# Shaping a nanobody against holo-[acyl-carrier-protein] synthase

The starting design is a nanobody of 124 residues with no reliably predicted way of sitting on its target, holo-[acyl-carrier-protein] synthase from an unclassified Bacillota bacterium. The target sequence may represent a single domain. Every structure here is a model, and every effect on binding comes from computation rather than experiment.

Target sequence: MIGVDIIKISRVYNLQDDFPERILSSDEYKRYLSFEDEENKARFLATRWASKEAYVKASGNKTIDFRKISVMSDESGRPHLYVNGKECGEVSLSHDGYAIAVVLIKE

Starting nanobody: QVQLVESGGGLVQAGGSLKVSCAASGRTLRMTHAAWFRQAPGKEREFVSGIFRSGGILYADSVKGRFTISRDNTKNTVSLQMDSLKPEDTAVYYCAAYIKDYEKGGGYRSKYYWGQGTQVTVSS

The two are predicted to dock like this:
């Protein structure tokens, strides 16, 4: 099953201050807070938000807590999707003013 | 202009304790999400602890049970109590925080600020 979502990056500037805490996993939030500039923070948040929406579409799991979904890049910069601490499916990200995420879940 | 200022660093023997604090100065209303990072010479900056607007708290595994983060909203300060210090804790400690900043036009939004850092040295 394939899920896709797109989020305009500028939308994250209008969210409540606690939105990143509500949707980012612990590892994602640590990374998010480590960025020094607002553009990188916004891009990171938007791509992870889109990834979690895409996961919901691909999995059909509409009740999952987004904080249980973690999308982290490896040393090469390749993103990996984790759900409840276990790697799950595949994810691809792109951005250019918008953040787009594609999630593929096998079986 | 809003600034974050760290204090409380210094030299302490292994097994000792130290408290570092971070205060917002300027025309700020409220520090919301705050975090401590540290950077040892030749290493990348790493997350130490964070305290969120909700009151939620997060620690790096290497400091759990030894460090305690706290916040005083009245003084716009966040503090890190560091107990059972080890030589490996030697680093420059940086505060980073979202601080609400009024914008023209009746709205406001948080901006993310970094302090200049305070040195913590733990001797054997």
């Amino acid at each position: 099953m394939i899920g896709v979502d797109i989020i305009k990056i500028s939308r994250v500037y209008n969210l409540q201050d606690d939105f990143p805490e509500r949707i980012l996993s612990s590892d994602e939030y640590k990374r998010y807070l480590s960025f020094e500039d607002e553009e990188n923070k916004a891009r990171f948040l938007a791509t992870r938000w889109a990834s979690k929406e895409a996961y919901v579409k691909a999995s059909g799991n509409k009740t999952i807590d987004f904080r249980k979904i973690s999308v982290m890049s490896d040393e090469s910069g390749r993103p990996h999707l984790y759900v409840n601490g276990k790697e799950c499916g595949e994810v691809s990200l792109s951005h250019d003013g918008y953040a787009i995420a594609v999630v593929l879940i096998k079986e | 202009q809003v600034q974050l200022v760290e204090s409380g660093g210094g030299l302490v023997q292994a097994g000792g304790s130290l408290k570092v604090s971070c205060a917002a100065s300027g025309r700020t209303l409220r520090m919301t999400h705050a975090a401590w990072f540290r950077q040892a010479p030749g290493k990348e900056r790493e997350f130490v602890s964070g305290i969120f607007r909700s009151g939620g708290i997060l620690y790096a595994d290497s400091v759990k049970g030894r460090f305690t983060i706290s916040r005083d909203n009245t003084k716009n300060t966040v503090s890190l109590q560091m107990d059972s210090l080890k030589p490996e804790d030697t680093a420059v400690y940086y505060c980073a925080a979202y601080i609400k900043d009024y914008e023209k036009g009746g709205g406001y939004r948080s901006k993310y600020y970094w302090g200049q850092g305070t040195q913590v040295t733990v001797s054997s």

Residues are numbered sequentially along each chain, not by an antibody convention. Each step makes one or more swaps in the best design so far and is compared with it.

## Across the binding loops

Q: Step 1 makes R109K in CDR3, where the binder's Arg109 has no dependable contacts. Does the kind of positive side chain matter?

A: The ranking is essentially unchanged, and the start remains the best design so far. Lysine keeps the charge, and the binder's placement stays uncertain.

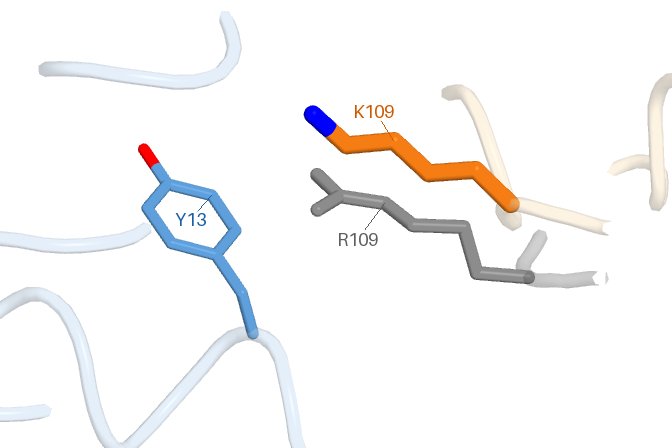
R109K near the target's Tyr13, with the old side chain in gray, the new one in orange and target residues in blue. In every panel, a dashed line is a polar contact in that particular model; some don't hold up in repeat predictions, and the text doesn't count them.

Q: Step 2 pairs R109K with T32F in CDR1. Neither old residue has a known partner. What does an added aromatic ring do?

A: The pair ranks lower and is dropped, with the pose still unresolved. Since R109K alone makes little difference, the bulky phenylalanine is the likelier cause.

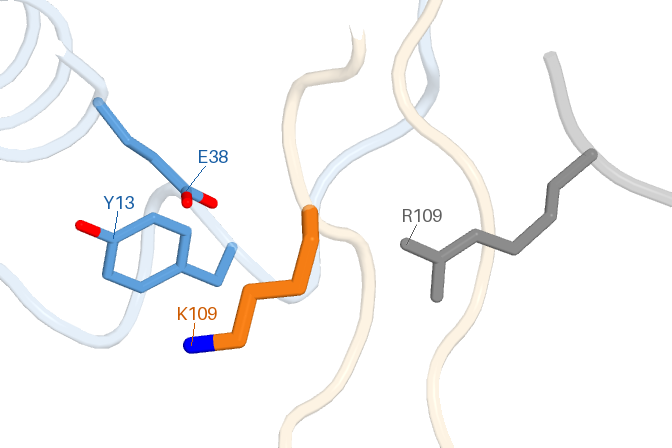
R109K near the target's Tyr13 and Glu38, with the old binder laid onto the new pose.

Q: Step 3 combines Y98M and K100H, at CDR3 positions whose contacts are undefined. How does the loop fare?

A: It ranks lower, and no clear pose emerges. The swaps remove an aromatic ring and most of a positive charge together, so neither can be singled out.

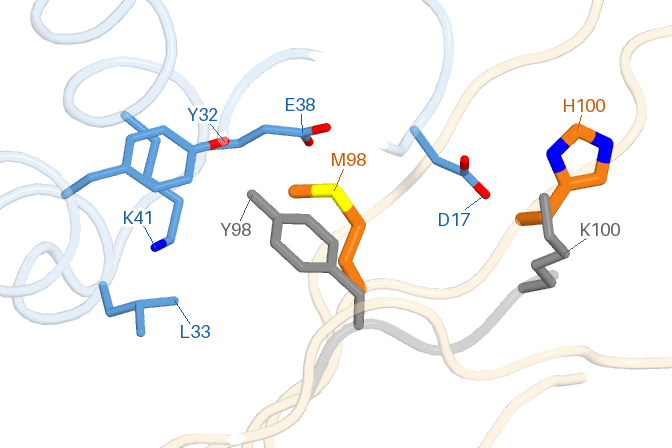
Y98M and K100H with the target's Asp17, Tyr32, Leu33, Glu38 and Lys41.

Q: Step 4 makes S54K in CDR2, replacing a small serine that has no established contact. What comes of a long, charged side chain here?

A: A lower ranking follows. The binder still cannot be placed, so contacts offer no explanation.

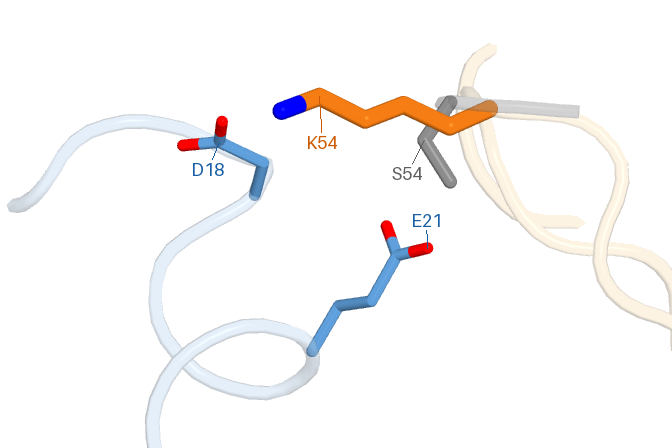
S54K beside the target's Asp18 and Glu21.

Q: Step 5 tries S54T with Y98R, again with no trustworthy contacts for the old residues. What is the result?

A: The design ranks about level with the start and is not kept. The pose remains uncertain. Threonine preserves a small hydroxyl side chain while arginine is a bigger change, and their separate effects are unknown.

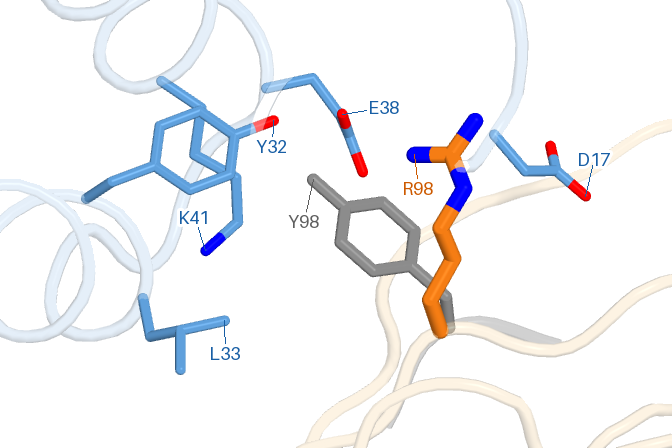
Y98R with the target's Asp17, Tyr32, Leu33, Glu38 and Lys41.

Q: Step 6 makes H33Y in CDR1, where the binder's His33 has no assigned partner. How does a larger ring compare?

A: Tyrosine ranks lower. Extra bulk may be unwelcome here, though there is no dependable pose to confirm it.

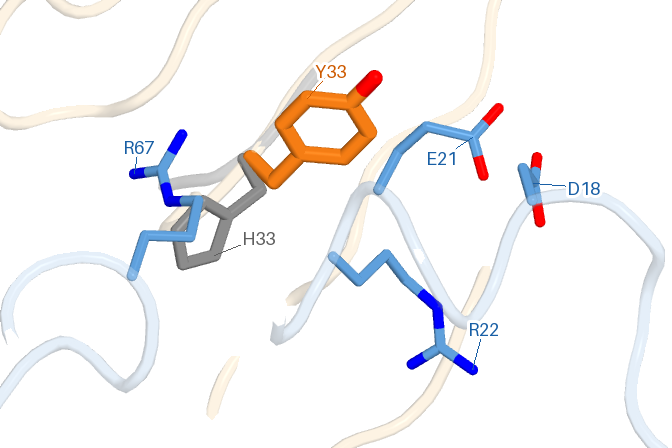
H33Y with the target's Asp18, Glu21, Arg22 and Arg67, the old binder laid onto the new pose.

Q: Step 7 makes K100R in CDR3, where the contacts of Lys100 are likewise unknown. Does arginine differ from lysine?

A: The two rank about the same, so the start stays in place. The charge is conserved and the pose is still unsettled.

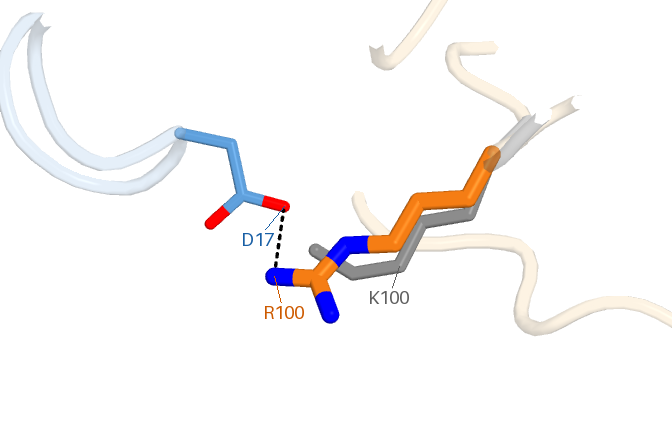
K100R near the target's Asp17.

Q: Step 8 makes R53L in CDR2, exchanging an arginine with no defined contacts for a hydrophobic residue. What happens?

A: The design ranks higher and becomes the best design so far. It now has a credible pose, with Leu53 just brushing the target's Asp17, Asp18 and Glu21. Such light contact explains little, and an acidic patch might have been expected to suit arginine. Perhaps the shorter leucine lets the loop settle against the surface.

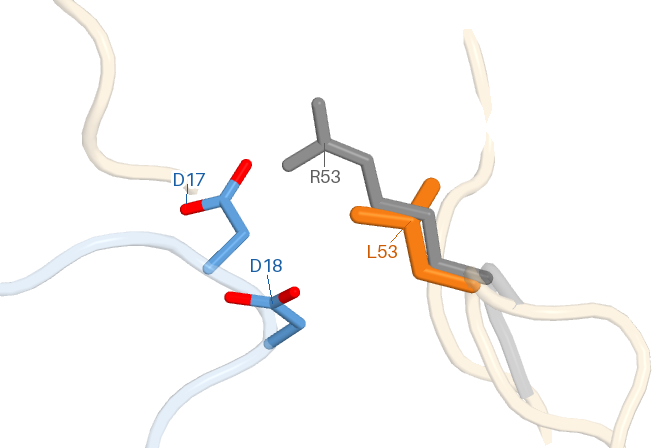
R53L beside the target's Asp17 and Asp18.

## CDR3 and the surface around Leu33 and Tyr13

Q: Step 9 makes Y112R. The binder's Tyr112 rests against the target's Leu33 and Lys41, hydrogen-bonds to the Leu33 backbone, and uses its own backbone to bond with Glu38. How does arginine do in its place?

A: It ranks far lower, and the binder loses its defined pose. Arginine probably cannot reproduce the ring's fit, and it brings a positive charge close to Lys41.

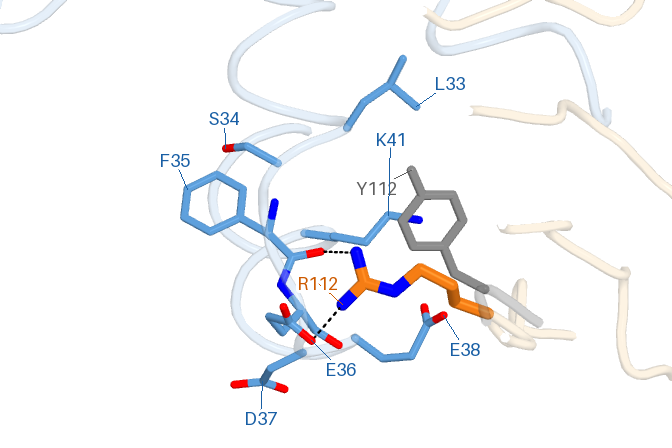
Y112R with the target's residues Leu33 through Glu38 and Lys41.

Q: Step 10 combines G56S in CDR2 with R109I. Gly56 has no persistent target contact, while Arg109 lies against the target's Tyr13 and forms a salt bridge with Glu38. What follows?

A: The ranking is lower and the placement becomes unreliable. Isoleucine cannot make that salt bridge, but losing glycine's flexibility could also disturb CDR2.

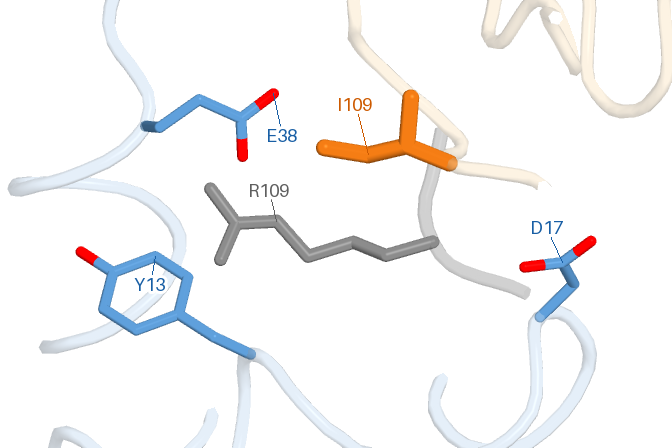
R109I with the target's Tyr13, Asp17 and Glu38.

Q: Step 11 joins Y98N and Y112L. The binder's Tyr98 both leans on and hydrogen-bonds to the target's Tyr32 and Lys41, while Tyr112 meets Leu33, Glu38 and Lys41. How do smaller residues compare?

A: They rank much lower, with no clear pose left. The two rings plausibly cover this patch together, although the loss cannot be divided between the swaps.

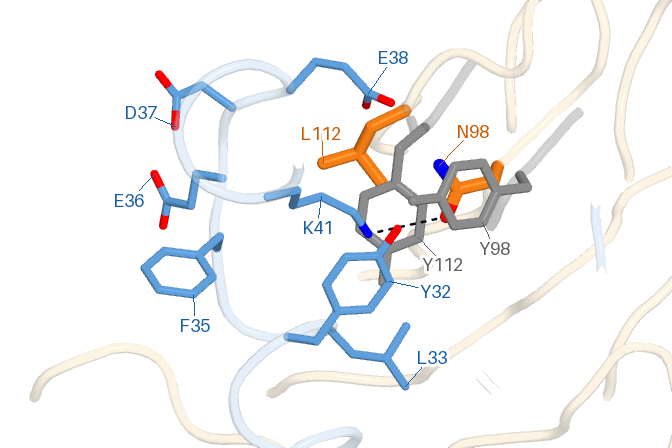
Y112L and Y98N amid target residues including Tyr32, Leu33, Glu38 and Lys41.

## CDR2 and CDR1 beside Glu21 and Tyr29

Q: Step 12 makes F52K. The binder's Phe52 sits against the target's Glu21 and Tyr29. What does trading the ring for a charged chain do?

A: This design ranks far higher and is carried forward alongside R53L. Lys52 lies against the same residues. The backbones of the binder's Leu53 and Ser54 gain hydrogen bonds to Glu21, and its His33 gains contact with Tyr29, while its Leu58 leaves the target's Ser26.

Lysine's flexible carbon chain likely preserves the packing while letting CDR2 close around Glu21. Its charge may also suit this acidic area, though no salt bridge from it is modelled.

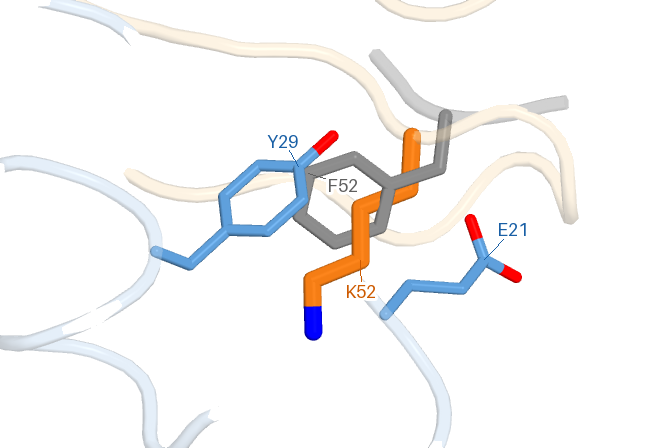
F52K with the target's Glu21 and Tyr29.

Q: Step 13 makes M31I and H33S in CDR1. Met31 has no lasting target contact. His33 presses against the target's Glu21 and Tyr29 and hydrogen-bonds to Tyr29 and the Asp17 backbone. How does the pair fare?

A: It ranks higher, and both swaps join the best design so far. Ile31 makes no regular contact and Ser33 only grazes Tyr29, but the binder's framework Trp114 gains a hydrogen bond to the backbone of the target's Phe35.

A smaller residue at 33 may let the binder seat differently, which would fit the lower ranking of tyrosine there. Neither swap is tested alone, so the credit stays shared.

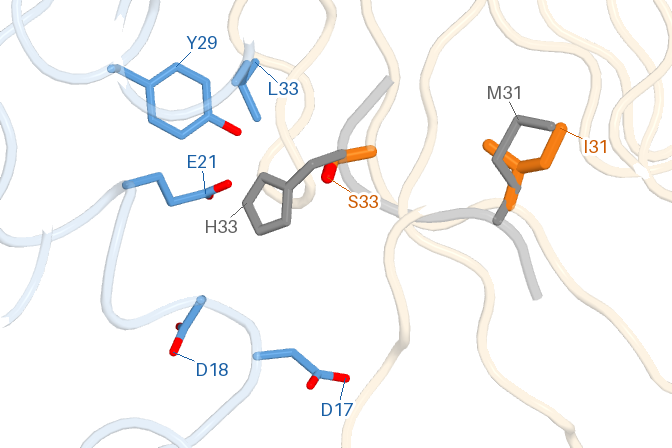
H33S and M31I with the target's Asp17, Asp18, Glu21, Tyr29 and Leu33.

## The patches at Lys41 and Glu21

Q: Step 14 makes Y112D. Tyr112 still contacts the target's Leu33 and Lys41 and bonds to the Leu33 backbone. What does a negative charge do beside that lysine?

A: The design ranks far lower. Asp112 forms a salt bridge with Lys41 but gives up Leu33, and the binder's Tyr98 loses its contact with Tyr32 and its hydrogen bond to Lys41. The charge pair seems a poor exchange for a ring that may also support its neighbour.

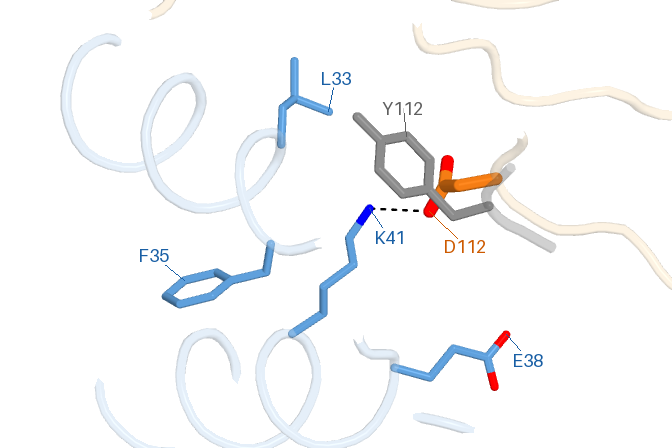
Y112D with the target's Leu33, Phe35, Glu38 and Lys41.

Q: Step 15 makes Y112H, putting a smaller ring where tyrosine meets Leu33 and Lys41. How does histidine compare?

A: It ranks lower, though by less than aspartate. His112 keeps the packing against both residues, and Tyr98 picks up contact with Leu33. However, the hydrogen bond to the Leu33 backbone disappears, as does the one from Trp114 to Phe35. A ring appears to do part of the job, with tyrosine's longer reach and hydroxyl supplying the rest.

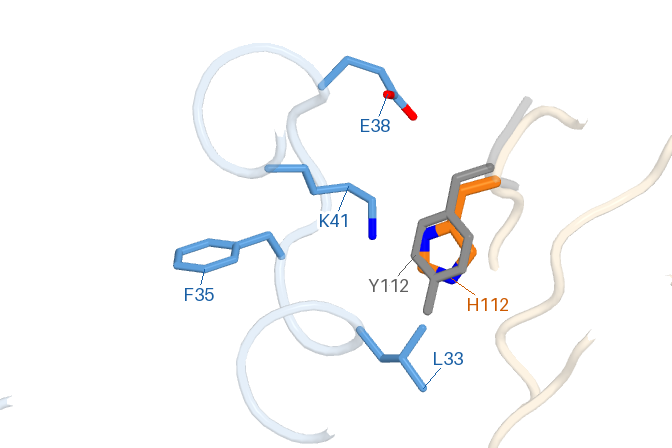
Y112H with the target's Leu33, Phe35, Glu38 and Lys41.

Q: Step 16 combines L53F with Y112E. Leu53 rests on the target's Asp17 and Asp18 and bonds through its backbone to Glu21, while Tyr112 holds Leu33 and Lys41. What is the net effect?

A: The combination ranks lower. Phe53 keeps leucine's contacts and also lies against Glu21, and Glu112 forms a salt bridge with Lys41. Contact from position 112 to Leu33 is gone, Tyr98 lets go of Tyr32, and Ser54 loses its side-chain bond to Glu21. With both patches changed, this step alone cannot assign the cause.

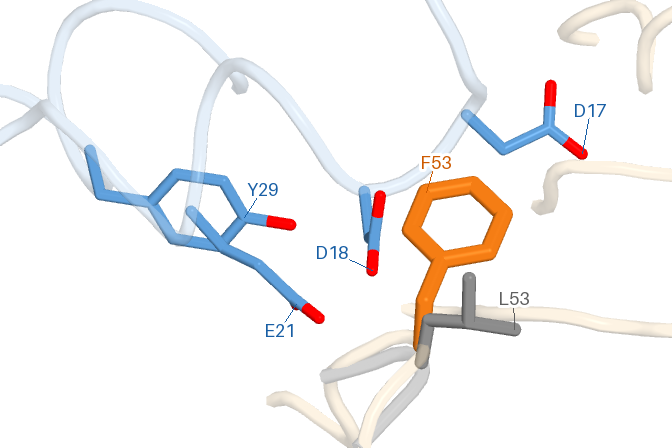
L53F with the target's Asp17, Asp18, Glu21 and Tyr29.

Q: Step 17 makes Y112E by itself, again replacing the tyrosine against Leu33 and Lys41. How does it rank with Leu53 left in place?

A: Far lower than the best design so far. Glu112 lies along Lys41 and forms a salt bridge with it, but misses Leu33. Tyr98 no longer rests on Tyr32, and the binder's Arg109 loses its hold on Tyr13.

As with aspartate, charge pairing apparently cannot replace the ring. The milder drop in step 16 suggests that Phe53 offsets some of the loss, but it is never tried with Tyr112 present.

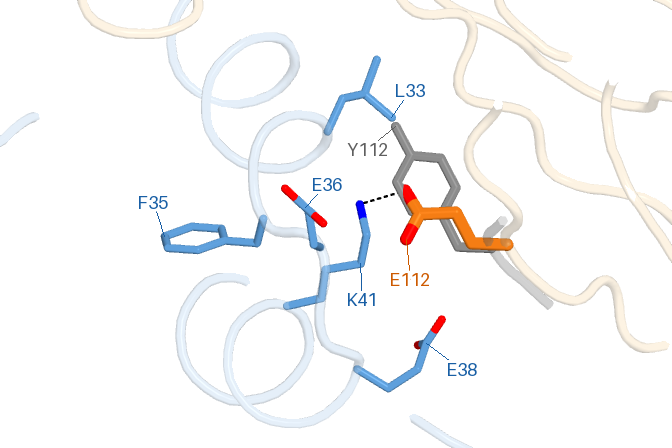
Y112E with the target's Leu33, Phe35, Glu36, Glu38 and Lys41.

Q: Step 18 makes S54P. The binder's Ser54 hydrogen-bonds to the target's Glu21 through both backbone and side chain. What does a rigid proline do?

A: The ranking falls far lower, and the pose is no longer dependable. Proline has neither a backbone NH nor a hydroxyl to offer Glu21, and it may bend the loop as well.

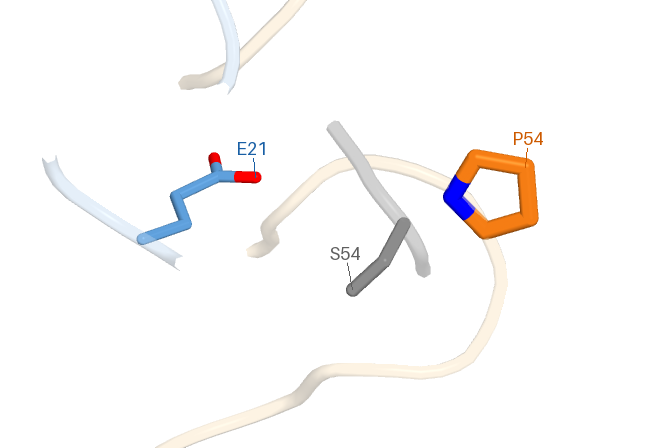
S54P beside the target's Glu21.

## The whole interface

The best design overall comes from step 13 and carries M31I, H33S, F52K and R53L. It ranks far higher than the start and has a confidently predicted interface, though whether it really binds is unknown.

Final nanobody: QVQLVESGGGLVQAGGSLKVSCAASGRTLRITSAAWFRQAPGKEREFVSGIKLSGGILYADSVKGRFTISRDNTKNTVSLQMDSLKPEDTAVYYCAAYIKDYEKGGGYRSKYYWGQGTQVTVSS

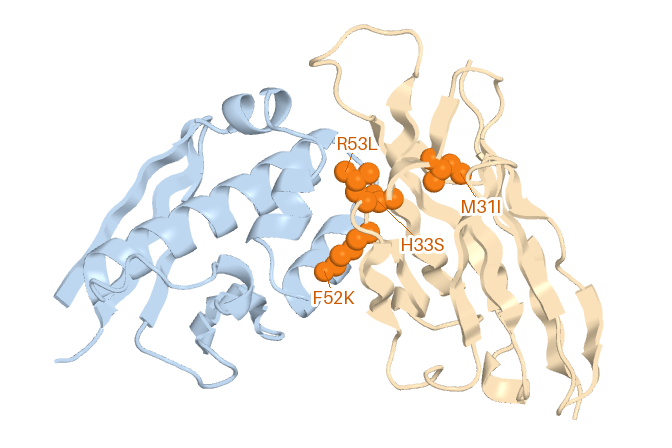
The final complex, with the target in pale blue, the binder in pale orange and side chains that differ from the start as orange spheres.

At the target's acidic patch of Asp17, Asp18 and Glu21, the predictions favor lysine over phenylalanine at binder position 52 and leucine over arginine at 53. Position 54 seems to want a small hydroxyl side chain and a free backbone NH for Glu21. Serine at 33 is favored in company with isoleucine at 31. The binder's Lys100 and Ser110 engage Asp17 through a salt bridge and hydrogen bonds respectively, and its Arg109 lies against Tyr13.

At the target's Tyr32, Leu33 and Lys41, the predictions favor tyrosines at binder positions 98 and 112, which combine broad packing with hydrogen bonds. The evidence is strongest at 112, where every replacement tried ranks lower.

Other modelled contacts go untested. The binder's Phe37 covers the target's Leu33 and Ser34, Phe47 and Leu58 meet Lys30, Arg45 pairs with Glu36, and Trp114 lies along Ser34 to Glu36.

The predictions argue against proline at 54, probably against extra bulk at 32 or 33, and most clearly against giving up Tyr112, even for a salt bridge with the target's Lys41.